# Substitutions in a nanobody designed against a Paenibacillus ASCH domain-containing protein

Target, an ASCH domain-containing protein from Paenibacillus: MKIGDKVYLKAVGNMARGRKELLIKESEITKIGRKYFEVGGGSKPIKFFIENLKQENGGYAANWELYNSKQEIFDEEEFKQLLRDIRSKFNTYGVVNLTLEQLKRISEIINE

Starting nanobody, numbered sequentially along the chain: EVQLVESGGGLVQAGGSLRLSCVASGILFFRYATAWYRQPPGNERDWVATIKRSSTVAADSVKGRFTVSRDNAKNTLYLQMNSLEPEDTATYYCWDDNRKIWGQGTLVTVSS

Co-folded model of the target and the binder:
């Protein structure tokens, strides 16, 4: 991590609420302190804890999550979507919406 | 319940290298931080290094000497320690920020 490193910010929490599409900002590291670093310049830089890479937001919930690439953001969104889709197969009218053959294949993959 | 098990500690001469492993019995989620901490004898537990997604950060005292990495397929966190110094002597702990759990620790002793 060094000043000038390119980073990507994905809006989360209240900042993301009600949006139909992802809000992504490209930015860079502008300051590195002892416990915090800053992203973006000017009057409203965004602070992150160095130790866990979470936004420091004055005690409030984070508005931004930090990524090294847009592809990381897209991969995480795909993961979430696949998880939702798979989970839905197990909750239809108290009946698992999968065949025995599908369950066998899932079991093989999980137990590799 | 998920457990973290560290290994790879031992006795090593100053200037030597060690690689620590932390194996989780459950999935280490890519989007959550996982980290190494260390506790020197008679001292408090100190942060060493963190990986979250593709980002890594390390404490100033180990920067350039220690490298954290993660193998998501194996649910394993690694710490590569090079150019070891007697001051690196400590019990090293793995931390999962998602579950707020510690491993049992692995002792590293660096002799002069």
């Amino acid at each position: 991590m060094k000043i000038g490193d390119k980073v990507y910010l994905k809006a989360v929490g209240n900042m993301a609420r009600g949006r139909k599409e992802l809000l992504i900002k490209e930015s860079e590291i502008t300051k590195i302190g002892r416990k915090y670093f800053e992203v973006g310049g000017g009057s409203k830089p965004i602070k992150f804890f160095i130790e866990n890479l979470k936004q420091e937001n004055g005690g409030y919930a984070a508005n931004w999550e930090l990524y090294n690439s847009k592809q990381e953001i897209f991969d995480e969104e795909e993961f979430k979507q696949l998880l939702r889709d798979i989970r839905s197969k197990f909750n239809t009218y108290g009946v698992v919406n999968l065949t025995l053959e599908q369950l066998k294949r899932i079991s093989e993959i999980i137990n590799e | 319940e998920v457990q973290l098990v560290e290994s790879g500690g031992g006795l090593v001469q100053a200037g030597g290298s060690l690689r620590l492993s932390c194996v989780a019995s459950g999935i280490l989620f890519f989007r959550y931080a996982t980290a190494w901490y260390r506790q020197p004898p008679g001292n408090e537990r100190d942060w060493v290094a963190t990986i979250k997604r593709s980002s890594t950060v390390a404490a100033d005292s180990v920067k350039g000497r220690f490298t954290v990495s993660r193998d998501n397929a194996k649910n394993t966190l690694y710490l590569q320690m090079n150019s070891l110094e007697p001051e690196d002597t400590a019990t090293y702990y793995c931390w999962d920020d998602n579950r707020k759990i510690w491993g049992q620790g692995t002792l590293v002793t660096v002799s002069s």

All structures and binding effects described here are model predictions, and experiments might show something different.

## Round 1: A33H/T50S/S54N

With A33H in CDR1 and T50S/S54N in CDR2, predicted affinity falls sharply. The variant cannot be placed reliably on the target. In the parent, here the starting nanobody, Ala33 only grazes target Asn52, Thr50 hydrogen-bonds to the backbone of target Glu51, and Ser54 hydrogen-bonds to target Asn68 and Glu72. Either polar anchor may be disturbed, but the three effects cannot be separated.

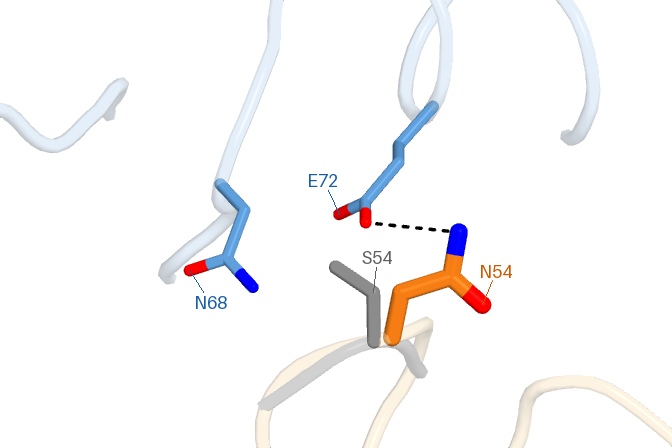
S54N near target Asn68 and Glu72, with the old side chain in gray, the new one in orange and target residues in blue. Here and below, any dashes link polar atoms that lie close in one sampled model; the text counts only contacts that most of the models share.

## Round 2: R31S/K52G/D97E

R31S/K52G/D97E alters all three CDRs, and the modelled interaction gets much weaker. No dependable binding geometry emerges. In the parent, Arg31 lies against target Glu76, Lys52 rests on target Leu53, and Asp97 forms a salt bridge with target Lys54. Two long side chains are cut back and the acid is lengthened, and any of these changes could be responsible.

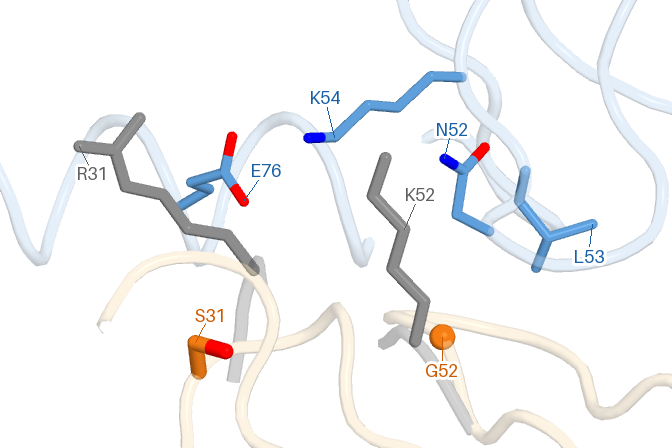
R31S and K52G, with the variant laid onto the parent's pose beside target Asn52, Leu53, Lys54 and Glu76.

## Round 3: R53F

Predicted affinity falls with R53F in CDR2. The parent's Arg53 forms salt bridges with target Glu65 and Glu76, and both hydrogen-bonds to and lies against target Tyr67. Phe53 replaces these polar links with packing against target Tyr67, Glu72 and Glu76. In CDR1, Phe29 and Phe30 reach target Phe79, and Arg31 pairs with target Glu76. In this parent, the gains apparently do not make up for the lost arginine.

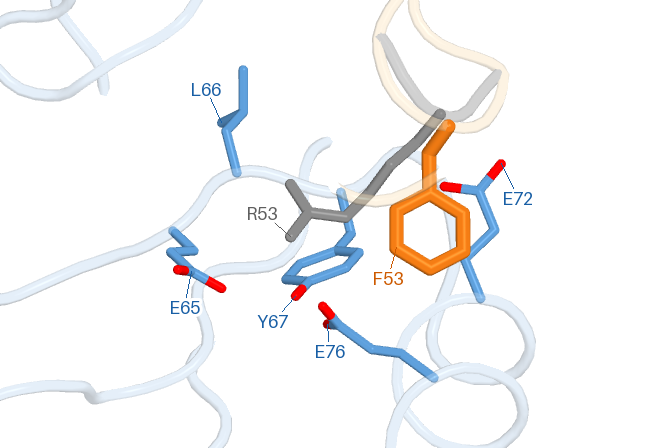
R53F among target Glu65, Leu66, Tyr67, Glu72 and Glu76.

## Round 4: S54I

S54I makes the modelled interaction far weaker. The parent's Ser54 hydrogen-bonds to target Asn68 and Glu72, whereas the variant has no trustworthy placement. Isoleucine lacks a hydroxyl and adds branched bulk, so this CDR2 site probably needs a small polar residue.

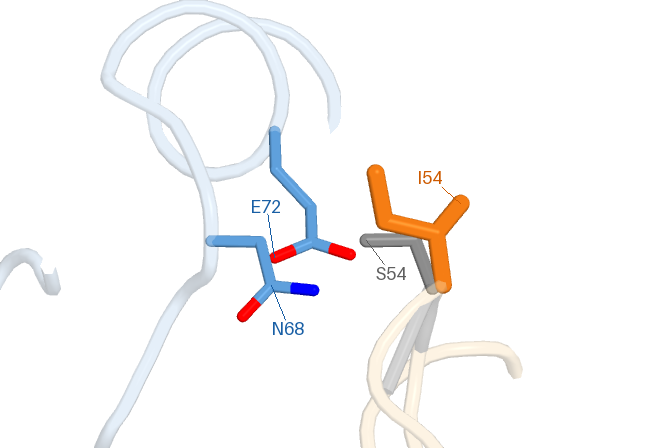
S54I beside target Asn68 and Glu72.

## Round 5: L28T/R31L/S55L

Predicted affinity rises with L28T/R31L/S55L, and this variant becomes the parent. In CDR1, Thr28 brushes target Phe79, where Leu28 had no stable contact. Leu31 lies against target Glu76 and Phe79 and removes a positive charge that sat near target Lys80. Binder Phe30 also settles onto target Phe79.

In CDR2, Leu55 exchanges the serine's hydrogen bond to target Asn68 for packing along target Leu66, Tyr67 and Asn68. Broader nonpolar contact is a plausible cause of the gain, though this round cannot credit any one substitution.

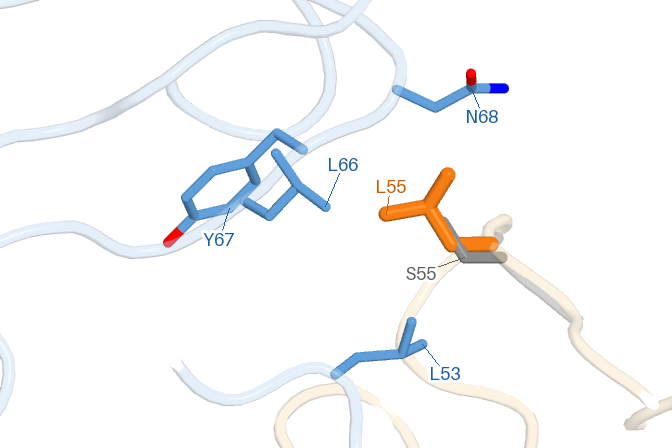
S55L next to target Leu53, Leu66, Tyr67 and Asn68.

## Round 6: T50H

T50H produces a large fall in predicted affinity. The parent's Thr50 fits against target Glu51 and hydrogen-bonds to its backbone, while the histidine variant yields no reliable complex. Histidine can form hydrogen bonds too, but its ring is probably too large to do so from the same place.

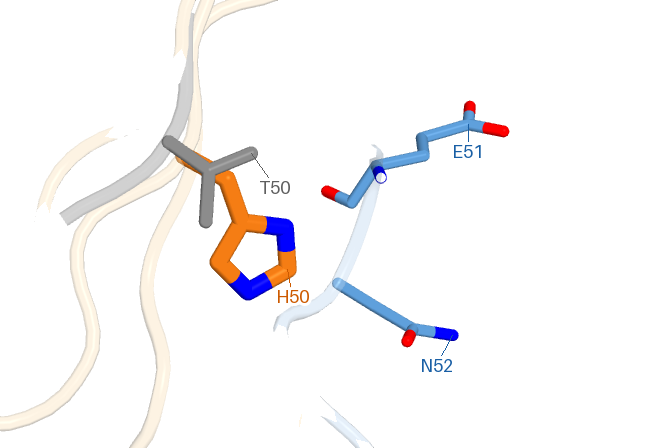
T50H near target Glu51 and Asn52.

## Round 7: F30Y

With F30Y in CDR1, predicted affinity is essentially unchanged, and the parent is retained. Tyr30 rests on target Phe79 just as Phe30 does. The ring appears to supply the useful contact, and the added hydroxyl finds no evident partner.

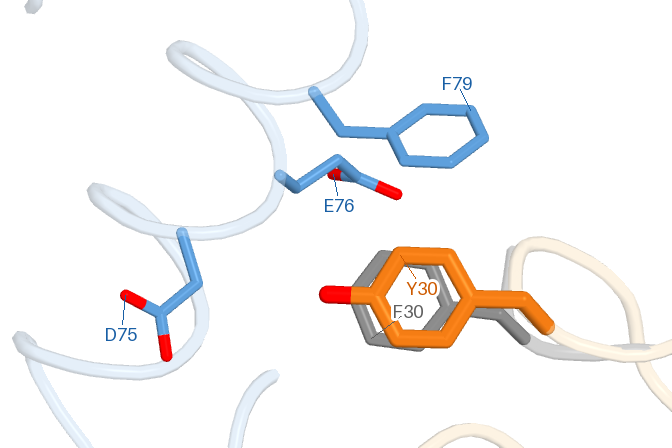
F30Y beside target Asp75, Glu76 and Phe79.

## Round 8: L31G

L31G leaves the modelled interaction about as strong as before and is not carried forward. Leu31 contacts target Glu76 and Phe79, whereas Gly31 only skims Glu76. Meanwhile, binder Arg53 gains packing against target Glu76 and a hydrogen bond to the backbone of target Leu66. These may offset the loss, or the leucine may contribute little to begin with.

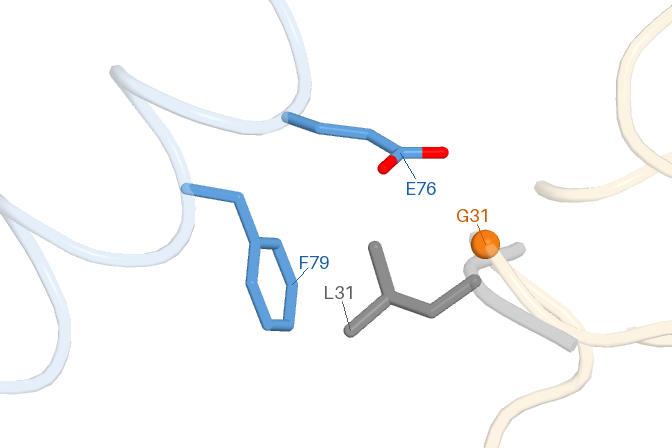
L31G near target Glu76 and Phe79.

## Round 9: R53F

R53F is now made in the parent carrying L28T/R31L/S55L, and predicted affinity rises. The variant becomes the parent. As in round 3, the arginine's salt bridges to target Glu65 and Glu76 and its hydrogen bond to target Tyr67 give way to packing against Tyr67, Glu72 and Glu76. This time the backbone of binder Ser54 gains a hydrogen bond to target Asn68, while binder Lys52 leaves target Leu53.

The same substitution thus has opposite effects in two backgrounds. One possibility is that Leu55, which also touches target Tyr67, seats the loop in a way that suits a ring at position 53, although the CDR1 differences could matter as well.

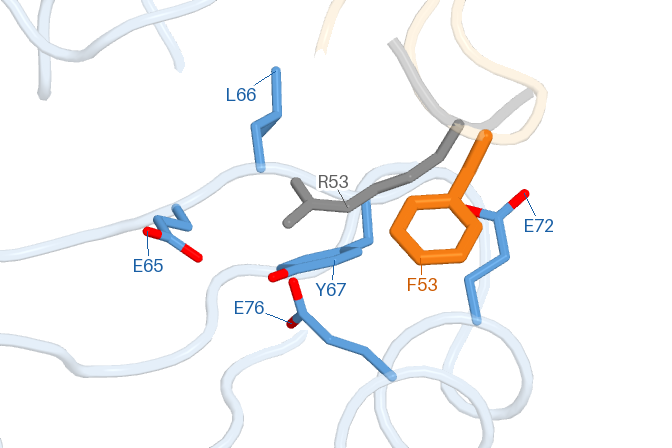
R53F with target Glu65, Leu66, Tyr67, Glu72 and Glu76.

## Round 10: T50K

The modelled interaction gets far weaker with T50K. The variant has no credible docking position, so its contacts cannot be compared with the hydrogen bond from Thr50 to the target Glu51 backbone. A lysine might seem a good partner for that glutamate, but the result suggests that close fit matters more here than opposite charge.

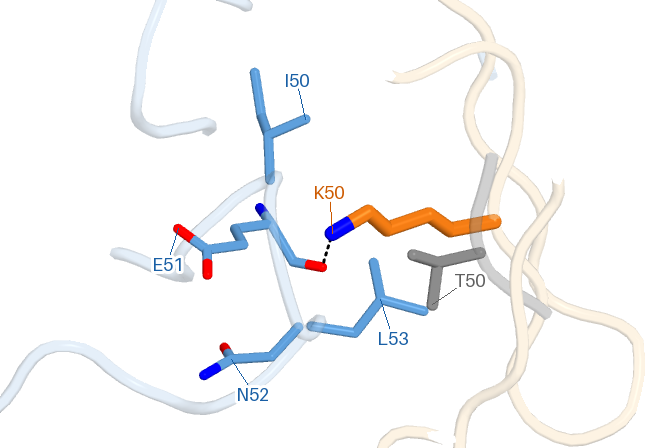
T50K beside target Ile50, Glu51, Asn52 and Leu53.

## Round 11: F30R

F30R lowers predicted affinity. Arg30 still touches target Phe79 and adds packing and a salt bridge with target Glu76, while binder Leu31 loses its contact with that glutamate. In CDR2, Thr50, Lys52 and Phe53 pick up contacts with target Asn52, Leu53 and Glu65, respectively. These additions do not explain the fall. An aromatic ring may simply suit target Phe79 better than a flexible, charged chain that is costly to remove from water.

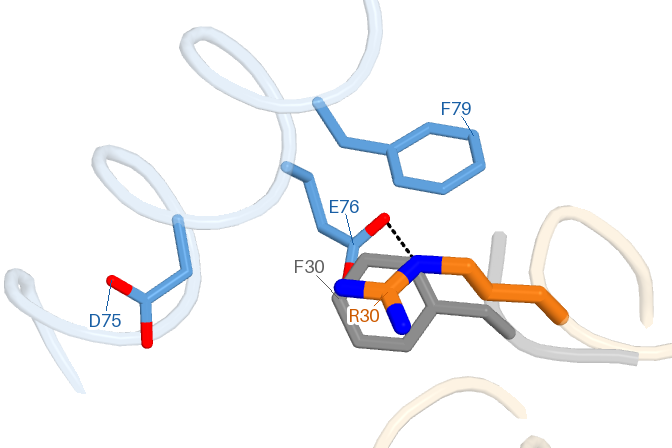
F30R near target Asp75, Glu76 and Phe79.

## Round 12: L31G

When L31G is made in the parent containing Phe53, the modelled interaction gets stronger, and the substitution is carried forward. Leu31 lies against target Glu76, Phe79 and Lys80, while Gly31 keeps only a marginal contact with Glu76. Binder Phe30, however, now extends onto target Glu76.

Removing the leucine may give that ring room to settle against the target helix. The same substitution is neutral in round 8, where Arg53 gains the Glu76 contact instead, so the benefit appears to depend on the residue at binder position 53.

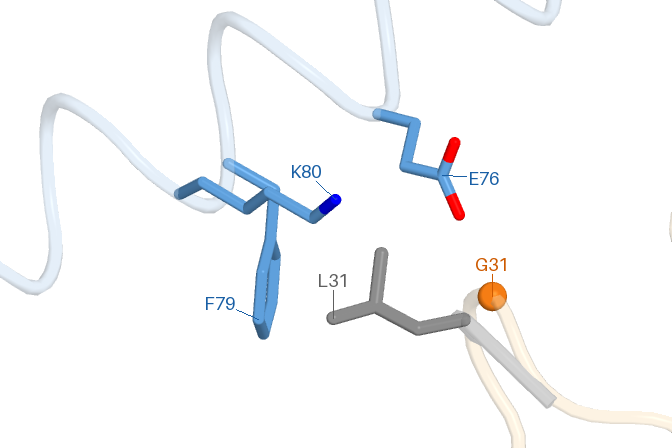
L31G beside target Glu76, Phe79 and Lys80.

## Round 13: T50I

Predicted affinity drops steeply with T50I. Ile50 keeps the threonine's contacts with target Glu51 and Leu53 and adds Asn52, but it cannot hydrogen-bond to the Glu51 backbone. Binder Tyr37 loses its packing against target Glu51, binder Val57 leaves target Leu53, and the parent's salt bridge from Lys52 to target Glu65 disappears. Isoleucine is branched like threonine, so the missing hydroxyl and extra bulk are the likely causes.

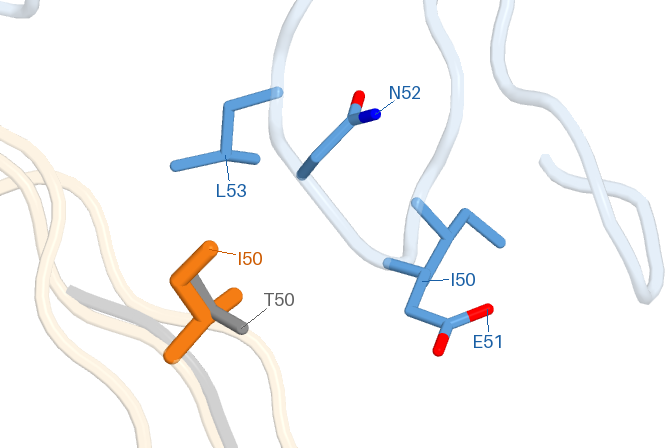
T50I against target Ile50, Glu51, Asn52 and Leu53.

## Round 14: L55G

L55G weakens the modelled interaction greatly. The packing of Leu55 along target Leu66, Tyr67 and Asn68 is replaced by a backbone hydrogen bond to Asn68. Binder Ser54 loses both its side-chain and backbone hydrogen bonds to target Asn68, and binder Lys52 no longer pairs with target Glu65. The leucine therefore seems to hold its CDR2 neighbors in position as well as covering target surface.

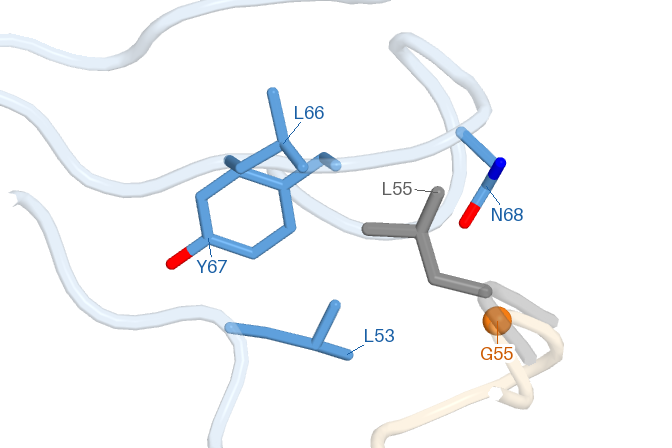
L55G near target Leu53, Leu66, Tyr67 and Asn68.

## Round 15: L55S

L55S restores the starting residue, and predicted affinity falls, though less than with glycine. Ser55 hydrogen-bonds to target Asn68 but gives up the leucine's packing, and the salt bridge from binder Lys52 to target Glu65 is again lost. Binder Ser54 keeps its hydrogen bonds, which may account for the milder effect. This single substitution shows that leucine is favored over serine in the present parent, and suggests that S55L contributes to the gain in round 5.

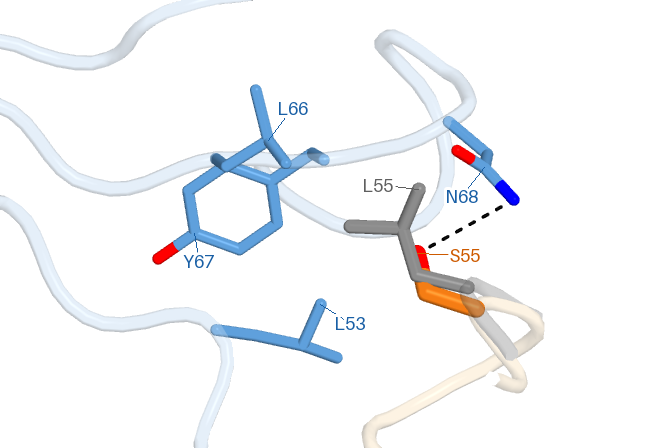
L55S with target Leu53, Leu66, Tyr67 and Asn68.

## Round 16: T28S/F30L/L55F

The combination T28S/F30L/L55F gives a much weaker modelled interaction. Ser28, like Thr28, only brushes target Phe79. Leu30 keeps contact with target Phe79 but not with Asp75 and Glu76, which the parent's Phe30 also covers. Phe55 retains target Leu66 and Asn68, leaves Tyr67, and reaches target Met1, Phe37 and Leu53. Reduced coverage of the helix or an oversized residue at position 55 could each be at fault.

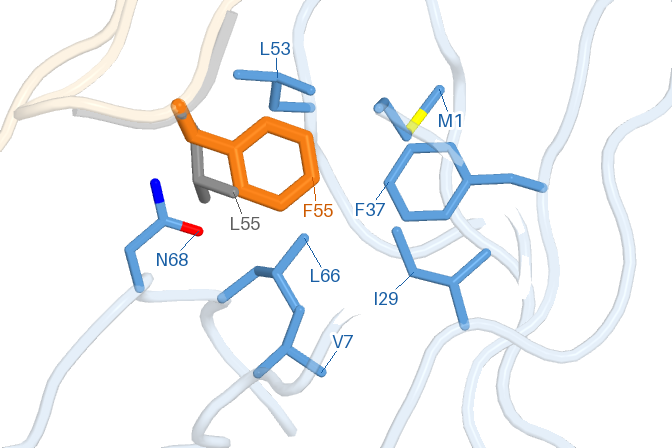
L55F among target Met1, Val7, Ile29, Phe37, Leu53, Leu66 and Asn68.

## Round 17: T28I/T50A/S54A

A large loss of predicted affinity follows T28I/T50A/S54A. Ile28 makes fuller contact with target Phe79, and binder Ala33 closes on target Asn52. However, Ala50 loses the hydrogen bond to the target Glu51 backbone and only grazes target Ile50 and Glu51. Ala54 touches target Asn68 but keeps only its backbone hydrogen bond to target Glu72. Binder Lys52 and Val57 also part from target Glu65 and Leu53, respectively. Removal of the two hydroxyls is the likeliest cause, although no substitution is isolated.

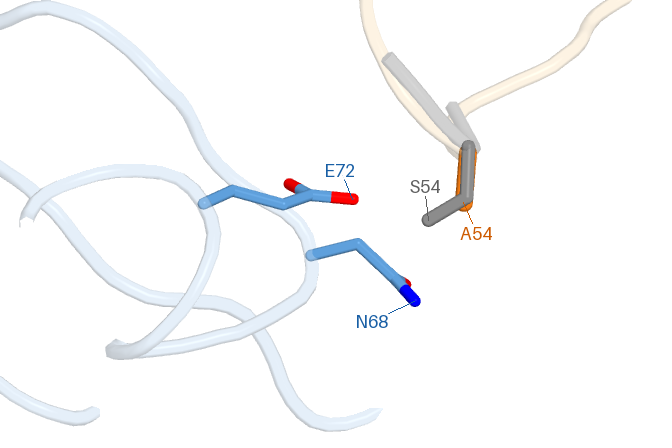
S54A beside target Asn68 and Glu72.

## Round 18: F30G

With F30G, predicted affinity falls a long way. The parent's Phe30 spans target Asp75, Glu76 and Phe79, whereas Gly30 makes no lasting contact. Binder Lys52 trades its salt bridge with target Glu65 for a hydrogen bond to the target Leu66 backbone and contact with Tyr67. The ring appears to be the main hold of CDR1 on the target helix.

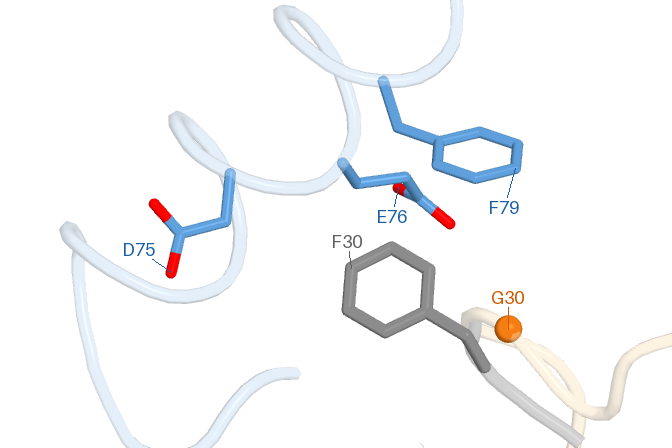
F30G near target Asp75, Glu76 and Phe79.

## Final design

The best design is the parent established in round 12, which differs from the starting nanobody by L28T/R31G/R53F/S55L. Its predicted affinity is much higher than at the start, and its interface is modelled with confidence.

Final sequence: EVQLVESGGGLVQAGGSLRLSCVASGITFFGYATAWYRQPPGNERDWVATIKFSLTVAADSVKGRFTVSRDNAKNTLYLQMNSLEPEDTATYYCWDDNRKIWGQGTLVTVSS

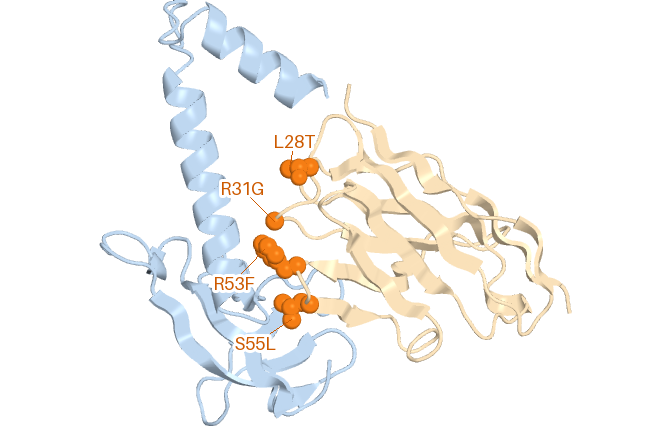
The whole final complex, with the target in pale blue, the binder in pale orange and the side chains that differ from the start as orange spheres.

## What the predictions favor against this target

At the target loop containing Ile50 and Glu51, the predictions favor threonine at binder position 50, where it hydrogen-bonds to the Glu51 backbone. Histidine, lysine and isoleucine each weaken the modelled interaction greatly, and serine and alanine appear only in poorly performing combinations. Framework residues Tyr37 and Trp47 and CDR2 residue Val57 surround this anchor, and binder Asp97 pairs with nearby target Lys54. None of these four is varied alone.

Along target Glu65 to Glu72, binder Ser54 is favored as a small hydrogen-bonding partner for Asn68 and Glu72. Leucine at position 55 supplies nonpolar contact that glycine and serine cannot. Binder Lys52 pairs with target Glu65, a salt bridge that many weaker variants lose. Phenylalanine at position 53 is preferred to arginine only in the background carrying L28T/R31L/S55L.

On the target helix bearing Asp75, Glu76 and Phe79, the predictions favor an aromatic residue at binder position 30, with tyrosine matching phenylalanine in the parent where it is tried. Glycine at position 31 helps once Phe53 is present.

The changes to avoid are adding bulk or removing the hydroxyl at binder positions 50 and 54, and stripping the hydrophobic side chains from positions 30 and 55. Although the site is rich in acidic residues, introducing a positive charge at position 30 or 50 lowers predicted affinity.